# Nanobody swaps against LiaR

The target is the transcriptional regulatory protein LiaR from unclassified Chloroflexota.

Target sequence: MALASSPAPFYTGDMISVLIVDEHEPVRQALEACLAATGDVQVVKSTGRYAQAVESARALLPDVILLETKTPDGLATLAALRAAAPHSAIIVLTSYPDSREEEAVLAAGAVAYVLKTLDTQALIQAIRSAPEAGLPDADPLEKEMTPKEGAVRG

Starting nanobody, numbered sequentially: QVQLVESGGGSVQAGGSLRLSCAASGYTSSIYTMGWFRQAPGKEREGVAALRVSDGDTYYADSVKGRFTVSLDNAKNTVYLQMNSLKPEDTALYYCAAIYPRPRGGRGGRTKYYWGQGTQVTVSA

Backbone model:
Amino acid sequence: MALASSPAPFYTGDMISVLIVDEHEPVRQALEACLAATGDVQVVKSTGRYAQAVESARALLPDVILLETKTPDGLATLAALRAAAPHSAIIVLTSYPDSREEEAVLAAGAVAYVLKTLDTQALIQAIRSAPEAGLPDADPLEKEMTPKEGAVRG
Amino acid sequence: QVQLVESGGGSVQAGGSLRLSCAASGYTSSIYTMGWFRQAPGKEREGVAALRVSDGDTYYADSVKGRFTVSLDNAKNTVYLQMNSLKPEDTALYYCAAIYPRPRGGRGGRTKYYWGQGTQVTVSA
Repeated sequence: MALASSPAPFYTGDMISVLIVDEHEPVRQALEACLAATGDVQVVKSTGRYAQAVESARALLPDVILLETKTPDGLATLAALRAAAPHSAIIVLTSYPDSREEEAVLAAGAVAYVLKTLDTQALIQAIRSAPEAGLPDADPLEKEMTPKEGAVRG
Repeated sequence: QVQLVESGGGSVQAGGSLRLSCAASGYTSSIYTMGWFRQAPGKEREGVAALRVSDGDTYYADSVKGRFTVSLDNAKNTVYLQMNSLKPEDTALYYCAAIYPRPRGGRGGRTKYYWGQGTQVTVSA
């Protein structure tokens, strides 16, 4: 019997893809469980190593990246993720709010700053909204992203 | 309507080599990234290597760096994965993917992943 799990050409645009970046394994496991319960969010990778996060973002092109920045390399990692996966929305998910941190991560290009709590509704709403957040109307970069392929110039 | 046809899988002893091929057709807009993913039994699908079509920039998972090489033949619309120095832990079903990132400019949407049927790679000790 052919394995039915070998998909024919297959489209998976119904799920919001998420990459989790947090050095604490229990946090990653809790987030994976929480997001799996939603039915519309798929964690495609979870890692505690920031170099691995940047590579994964470049390869997987996730819709959303959840990033903890309360580490010495947090802001540098945010910048590297933006460069590697410019189409991904970055949500900073923090253990405790800090207005200087919030200002810094938003200035560096995060689309949201969300507190880790046992009530995950705010996080889930942020994930569901993030693909549309921070996307301005027409700018030169967007025209680059929608070239007329197969047009006369091809 | 994107169609991906993989080939080149098989069984090999540790230390051996295989080359996977993925021919793409049926697309109406240029594919942004061609990638290789794999899934071993009981594990999550993971990205292995990817190539951005516009400039040939490549990405590799840590576990395969230095051993695997992804390349593109534009004339045949075919992406290859050269796998050298294979290890038993490389055993998996390997999928080719055509990836379109979510659009920018406020039109909403999700990254679109189009998958082939997969080709089995088995590496024995």

All structures and binding outcomes here are computed, not measured.

## CDR3 and the target's loops

K112W renders the binder less sticky toward the target in the prediction. K112, in CDR3, only grazes target G13, and the mutant cannot be placed reliably. So faint a contact does not explain the loss, though a bulky indole may fit poorly here. The starting design remains the current lead.

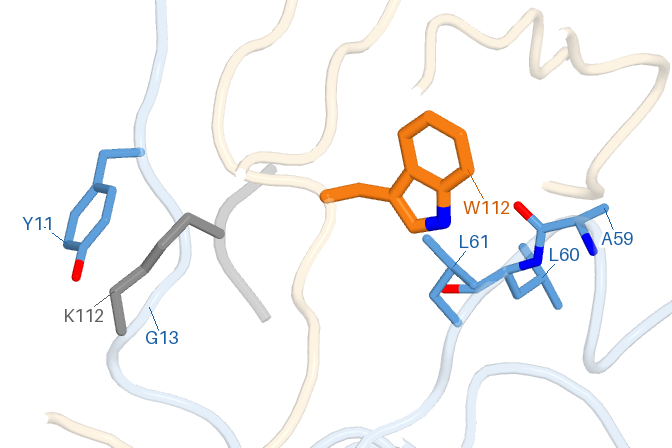
K112W near target G13 and L61, with the old side chain gray, the new one orange and target residues blue. The close-ups each come from a single predicted structure, whose polar contacts are dashed; the discussion ignores those that don't recur across predictions.

R102Y lowers predicted affinity. R102, also in CDR3, hydrogen-bonds to the backbone of target H87 and P131 and packs against P131 and L135. The mutant has no dependable pose, perhaps because a rigid phenol cannot reach backbone carbonyls as a long, flexible arginine does.

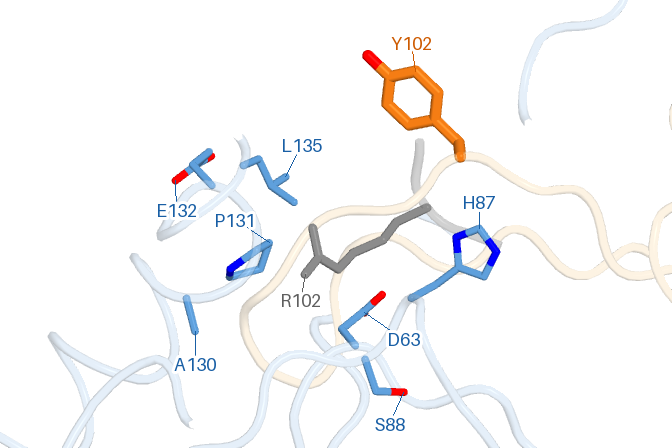
R102Y overlaid on the earlier pose, near target H87, P131 and L135.

The model suggests that R102I also leaves affinity lower than in the current lead. Isoleucine offers a nonpolar surface but no side-chain donor for target H87 or P131, and its complex is uncertain. Packing alone seems insufficient here.

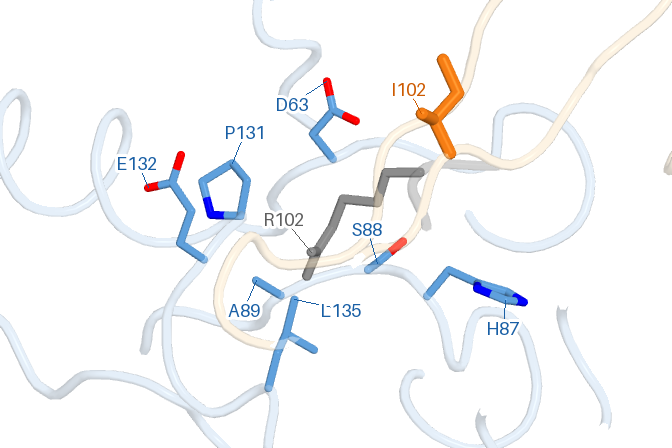
R102I overlaid on the earlier pose, near target H87, P131 and L135.

With I99R, R110H and T111A together, predicted binding deteriorates. In the current lead, these CDR3 residues pack against target L61 (I99), lie against I16 and D63 (R110), and hydrogen-bond to D63 and the L61 backbone (T111). The swaps put a charge beside a leucine, shorten a basic side chain and remove a hydroxyl. Any of them could account for the mutant's unresolved pose.

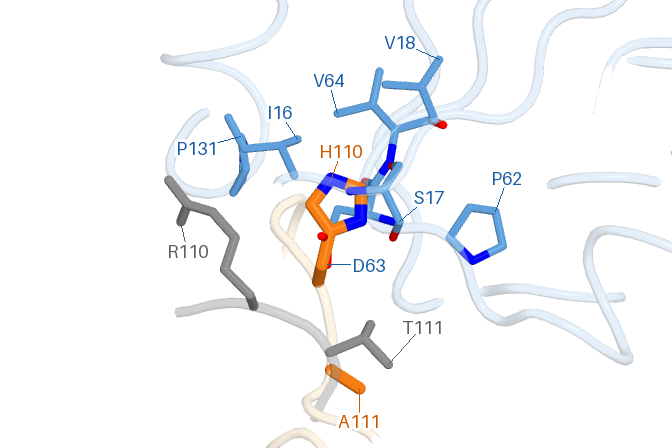
R110H and T111A overlaid on the earlier pose, near target I16, P62 and D63.

## The helix around target R58 and the nearby loops

Y59K makes the modelled binder less sticky. Y59, in CDR2, rests against R58 on a target helix. Lysine replaces that ring with a positive charge near the arginine, and repulsion may be why no clear binding mode emerges.

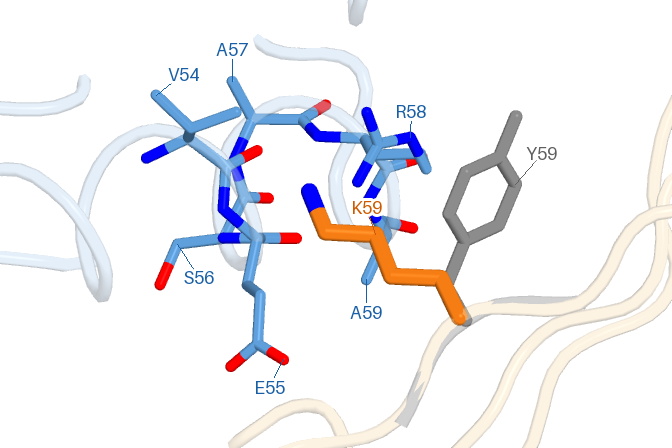
Y59K overlaid on the earlier pose, near target E55, R58 and A59.

Combining S30G, T33A and R110D reduces computed affinity and leaves the pose in doubt. In CDR1, S30 has no stable contact and T33 just brushes target L61. R110D brings a negative charge toward target D63, a plausible cause, although this mutant cannot separate the swaps.

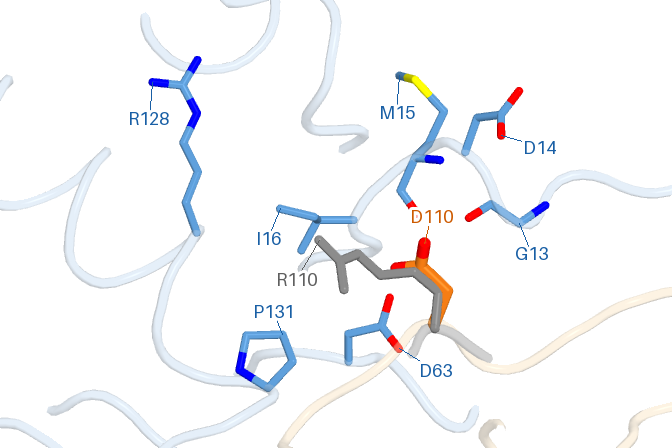
R110D overlaid on the earlier pose, near target D14, I16 and D63.

According to the model, Y59Q leaves affinity higher than before. The glutamine gives up the packing on target R58 and only skims E55, S56 and A59, while the binder shifts position. Binder T33 gains a hydrogen bond to the backbone of target A59, and binder D62 trades an unfavorable approach to target E55 for a salt bridge with R49.

The shift has costs: binder I99 and P101 lose their packing on target L61 and H87, and binder R52 nears the like-charged target R58. The gain probably comes from the new seating more than from glutamine itself. This mutant becomes the current lead.

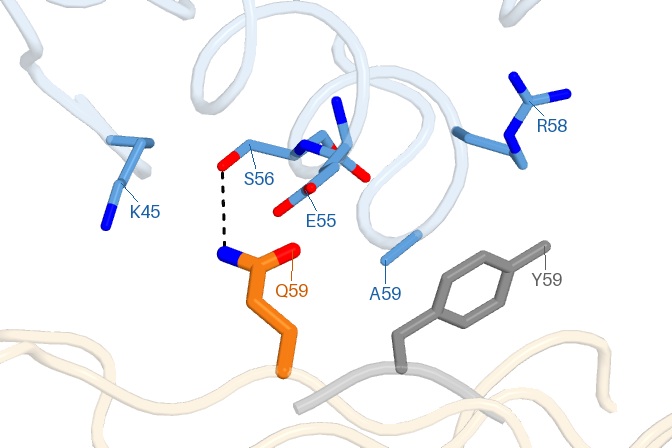
Y59Q near target K45, E55, S56, R58 and A59.

## CDR3 beside target H87 and L60

For R102L, predicted binding deteriorates sharply against the current lead. R102 now packs against target H87 and L135 and still hydrogen-bonds to the P131 backbone. Leucine cannot make that bond, and the mutant finds no reliable position. Together with the tyrosine and isoleucine results, this points to a need for arginine's reach and donor groups.

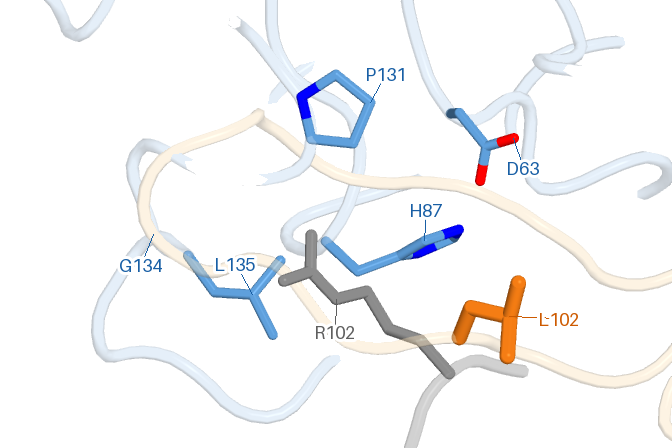
R102L overlaid on the earlier pose, near target H87, P131 and L135.

P103L is expected to render the binder less sticky. P103 has no lasting contact with the target, so contacts do not explain the drop or the uncertain pose. Proline restricts the backbone and may help hold the neighboring R102 in place.

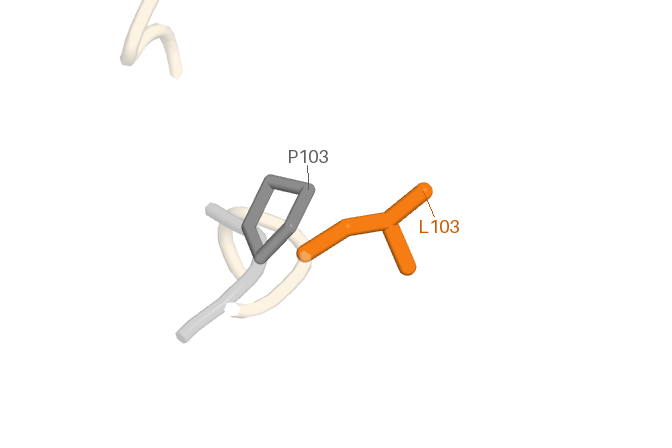
P103L, with no target residue close enough to be drawn.

I99V lowers predicted affinity by a wide margin. In the current lead, I99 packs against target L60. Valine is only one carbon smaller, yet the complex becomes poorly defined, suggesting that this hydrophobic contact or the loop's shape depends on a close fit.

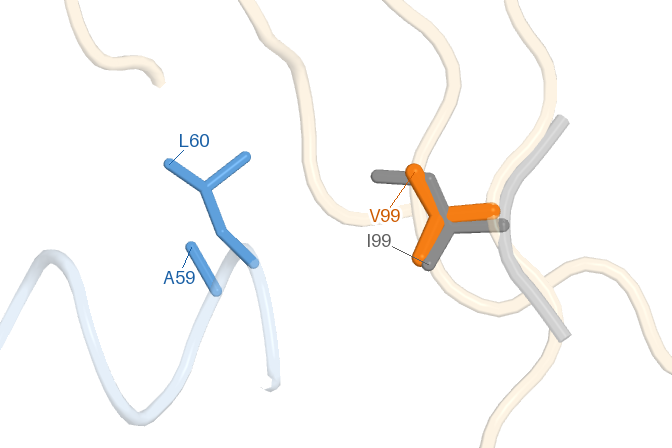
I99V near target A59 and L60.

## CDR1 and CDR2 along the target helix

The model puts affinity far lower after Y32L. Y32, in CDR1, hydrogen-bonds to the backbone of target R58 and packs against L61. Leucine could supply packing but has no side-chain donor, which may be why the mutant lacks a trustworthy pose.

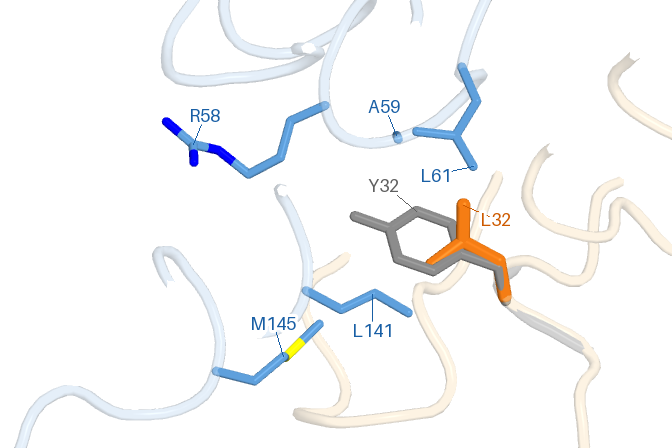
Y32L overlaid on the earlier pose, near target R58, A59 and L61.

With T33S, predicted binding improves. Serine keeps the threonine's hydrogen bond to the backbone of target A59. In the framework, binder F37 gains packing on target V44, and binder Y60 and D62 gain hydrogen bonds to target Q52. Removing the methyl group may let the surfaces settle together while preserving the useful hydroxyl. The current lead now carries T33S and Y59Q.

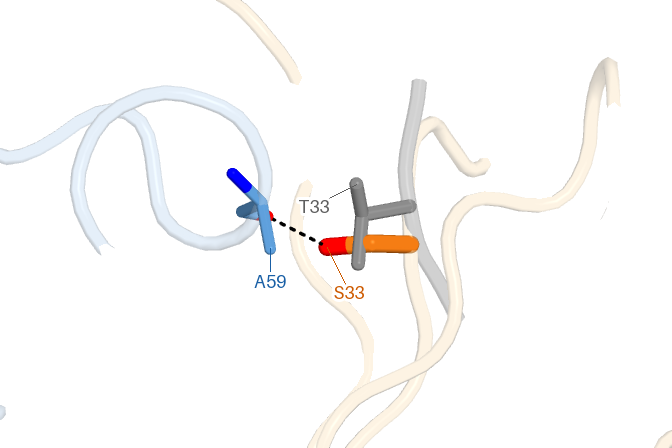
T33S beside target A59.

Y32H leaves the modelled binder about as sticky as before. Histidine retains the hydrogen bond to the backbone of target R58 and the packing on L61, so a smaller polar ring appears adequate. Tyrosine's packing on target A59 disappears, the pose shifts, and binder R45 loses its hydrogen bond to target Q42. The current lead is unchanged.

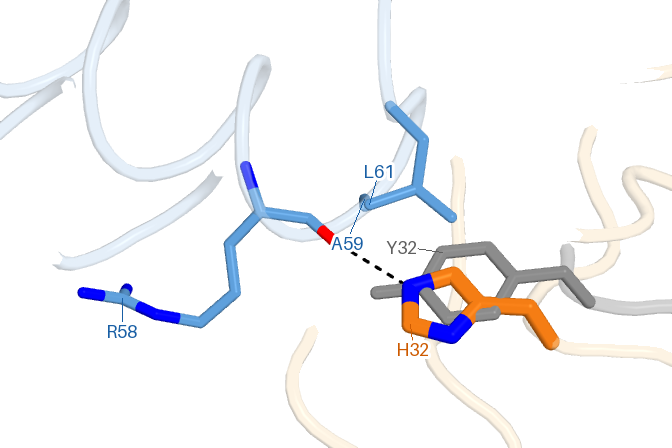
Y32H near target R58, A59 and L61.

Y32H, V53P and Q59Y together raise predicted affinity. H32 again engages target R58 and L61, while CDR2 position 53 makes no consistent contact as valine or proline. Q59 had come to hydrogen-bond with target K45 and S56 and to pack on S56. The restored tyrosine gives up K45, keeps the S56 bond and spreads across E55, S56, A59 and L60, a different seat from its original one on R58.

In the framework, binder F37 gains packing on target L60, E46 forms a salt bridge with target K45, and G47 pairs backbone to backbone with target V44. Hydrogen bonds from binder R45 to target Q42 and from binder D62 to target Q52 are lost. Y32H alone made little difference, so Q59Y, V53P or the combination is the likely source of the gain. All three swaps pass into the current lead.

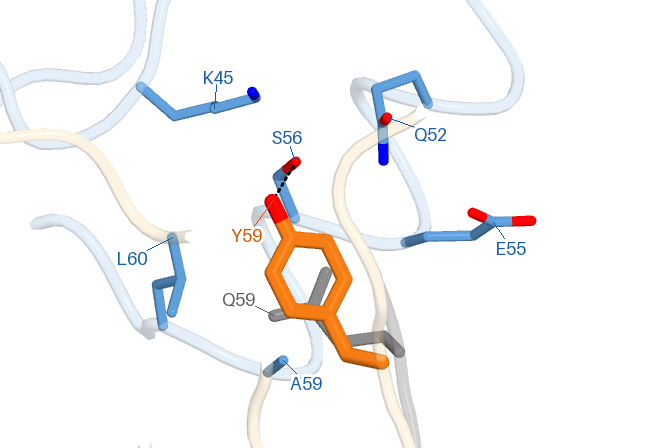
Q59Y near target K45, E55, S56, A59 and L60, with the old binder overlaid on the new pose.

## CDR1 and CDR3 around target L61 and the rim

The model suggests that S29T leaves affinity roughly where it was. Neither residue holds a contact with the target from this CDR1 position, so the added methyl has little to act on. The swap is not kept.

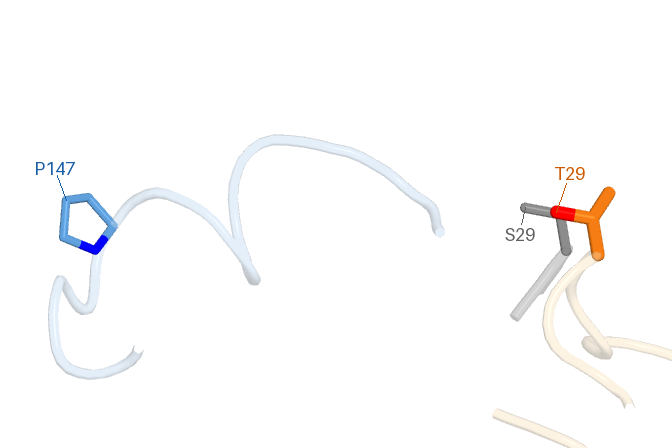
S29T with target P147.

With S30G, H32I and T111S, predicted binding falls steeply, and the pose is unresolved. S30 makes no stable contact, but H32I removes the donor to the backbone of target R58. T111 hydrogen-bonds to target L61 and D63 and packs on L61, and serine keeps its hydroxyl but loses its methyl. Either loss could matter, as could the flexibility of glycine.

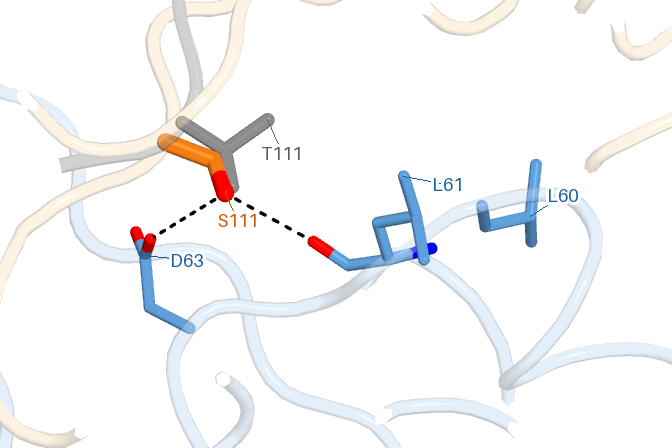
T111S near target L60, L61 and D63.

G105H leaves the binder essentially no more or less sticky in the prediction. G105, in CDR3, has no regular partner, and histidine only grazes target D137. The position appears to have room for a side chain but little to gain from this one, and the current lead stands.

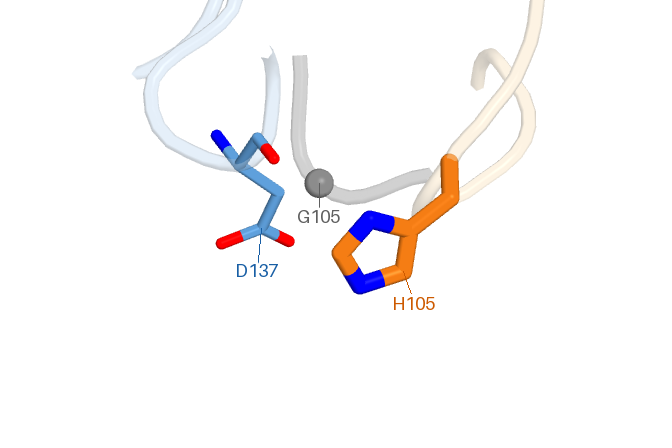
G105H near target D137, with the old binder overlaid on the new pose.

G26L, H32I and P101V together lower computed affinity greatly, and the binder adopts a different pose. CDR1 position 26 stays out of steady contact. I32 still packs on target L61 but lacks the hydrogen bond to R58, and CDR3 position 101 exchanges a faint contact with target L61 for one with E142. The lost bond fits the Y32L result, though no swap is isolated here.

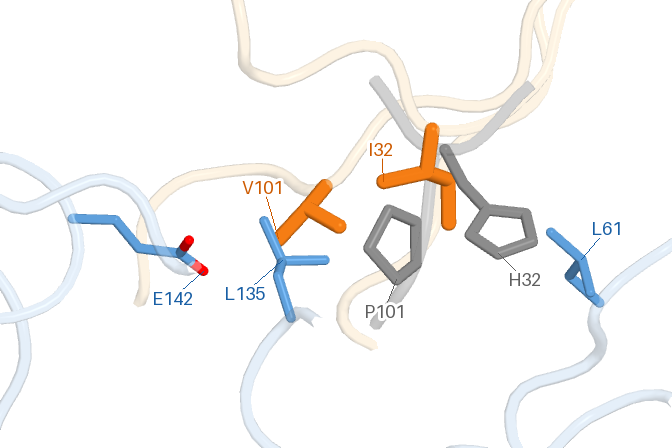
H32I and P101V near target L61, L135 and E142, with the old binder overlaid on the new pose.

## The resulting complex

The best design is the mutant made with Y32H, V53P and Q59Y. Because position 59 returns to tyrosine, it differs from the start by Y32H, T33S and V53P. It is predicted to bind far better than the starting nanobody, with a confidently modelled interface.

Final sequence: QVQLVESGGGSVQAGGSLRLSCAASGYTSSIHSMGWFRQAPGKEREGVAALRPSDGDTYYADSVKGRFTVSLDNAKNTVYLQMNSLKPEDTALYYCAAIYPRPRGGRGGRTKYYWGQGTQVTVSA

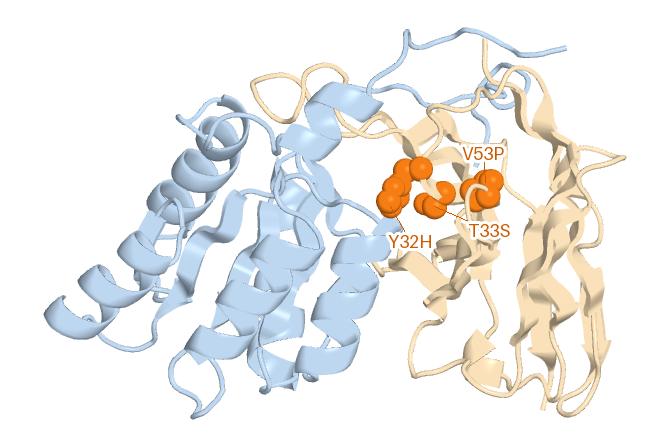
The final complex, with the target pale blue, the binder pale orange and side chains that differ from the start as orange spheres.

## What the target wants from a binder

The predictions favor a binder that combines hydrogen bonds to the backbone of target R58 through L61 with close packing on L60 and L61. Binder position 32 suits a ring with a donor, either histidine or tyrosine, and position 33 suits a small hydroxyl, with serine ahead of threonine. I99, F37 and Y113 cover target L60, while T111 and R110 hold the region around target D63. Position 102 favors arginine, which reaches the backbone of target H87.

The preference at binder position 59 seems to depend on the pose. Glutamine is favored in the starting design, whereas the best design lays tyrosine along the target helix. The framework also contributes, with salt bridges from binder E46, D62 and K65 to target K45, R49 and E55, respectively.

The predictions argue against aliphatic residues at binder position 32, replacing R102 or P103, shortening I99, lysine at 59 and tryptophan at 112. Changes at 110 and 111 also warrant caution, though they appear only in combined mutants. Positions 29 and 105 tolerate the swaps tried but offer no clear predicted gain.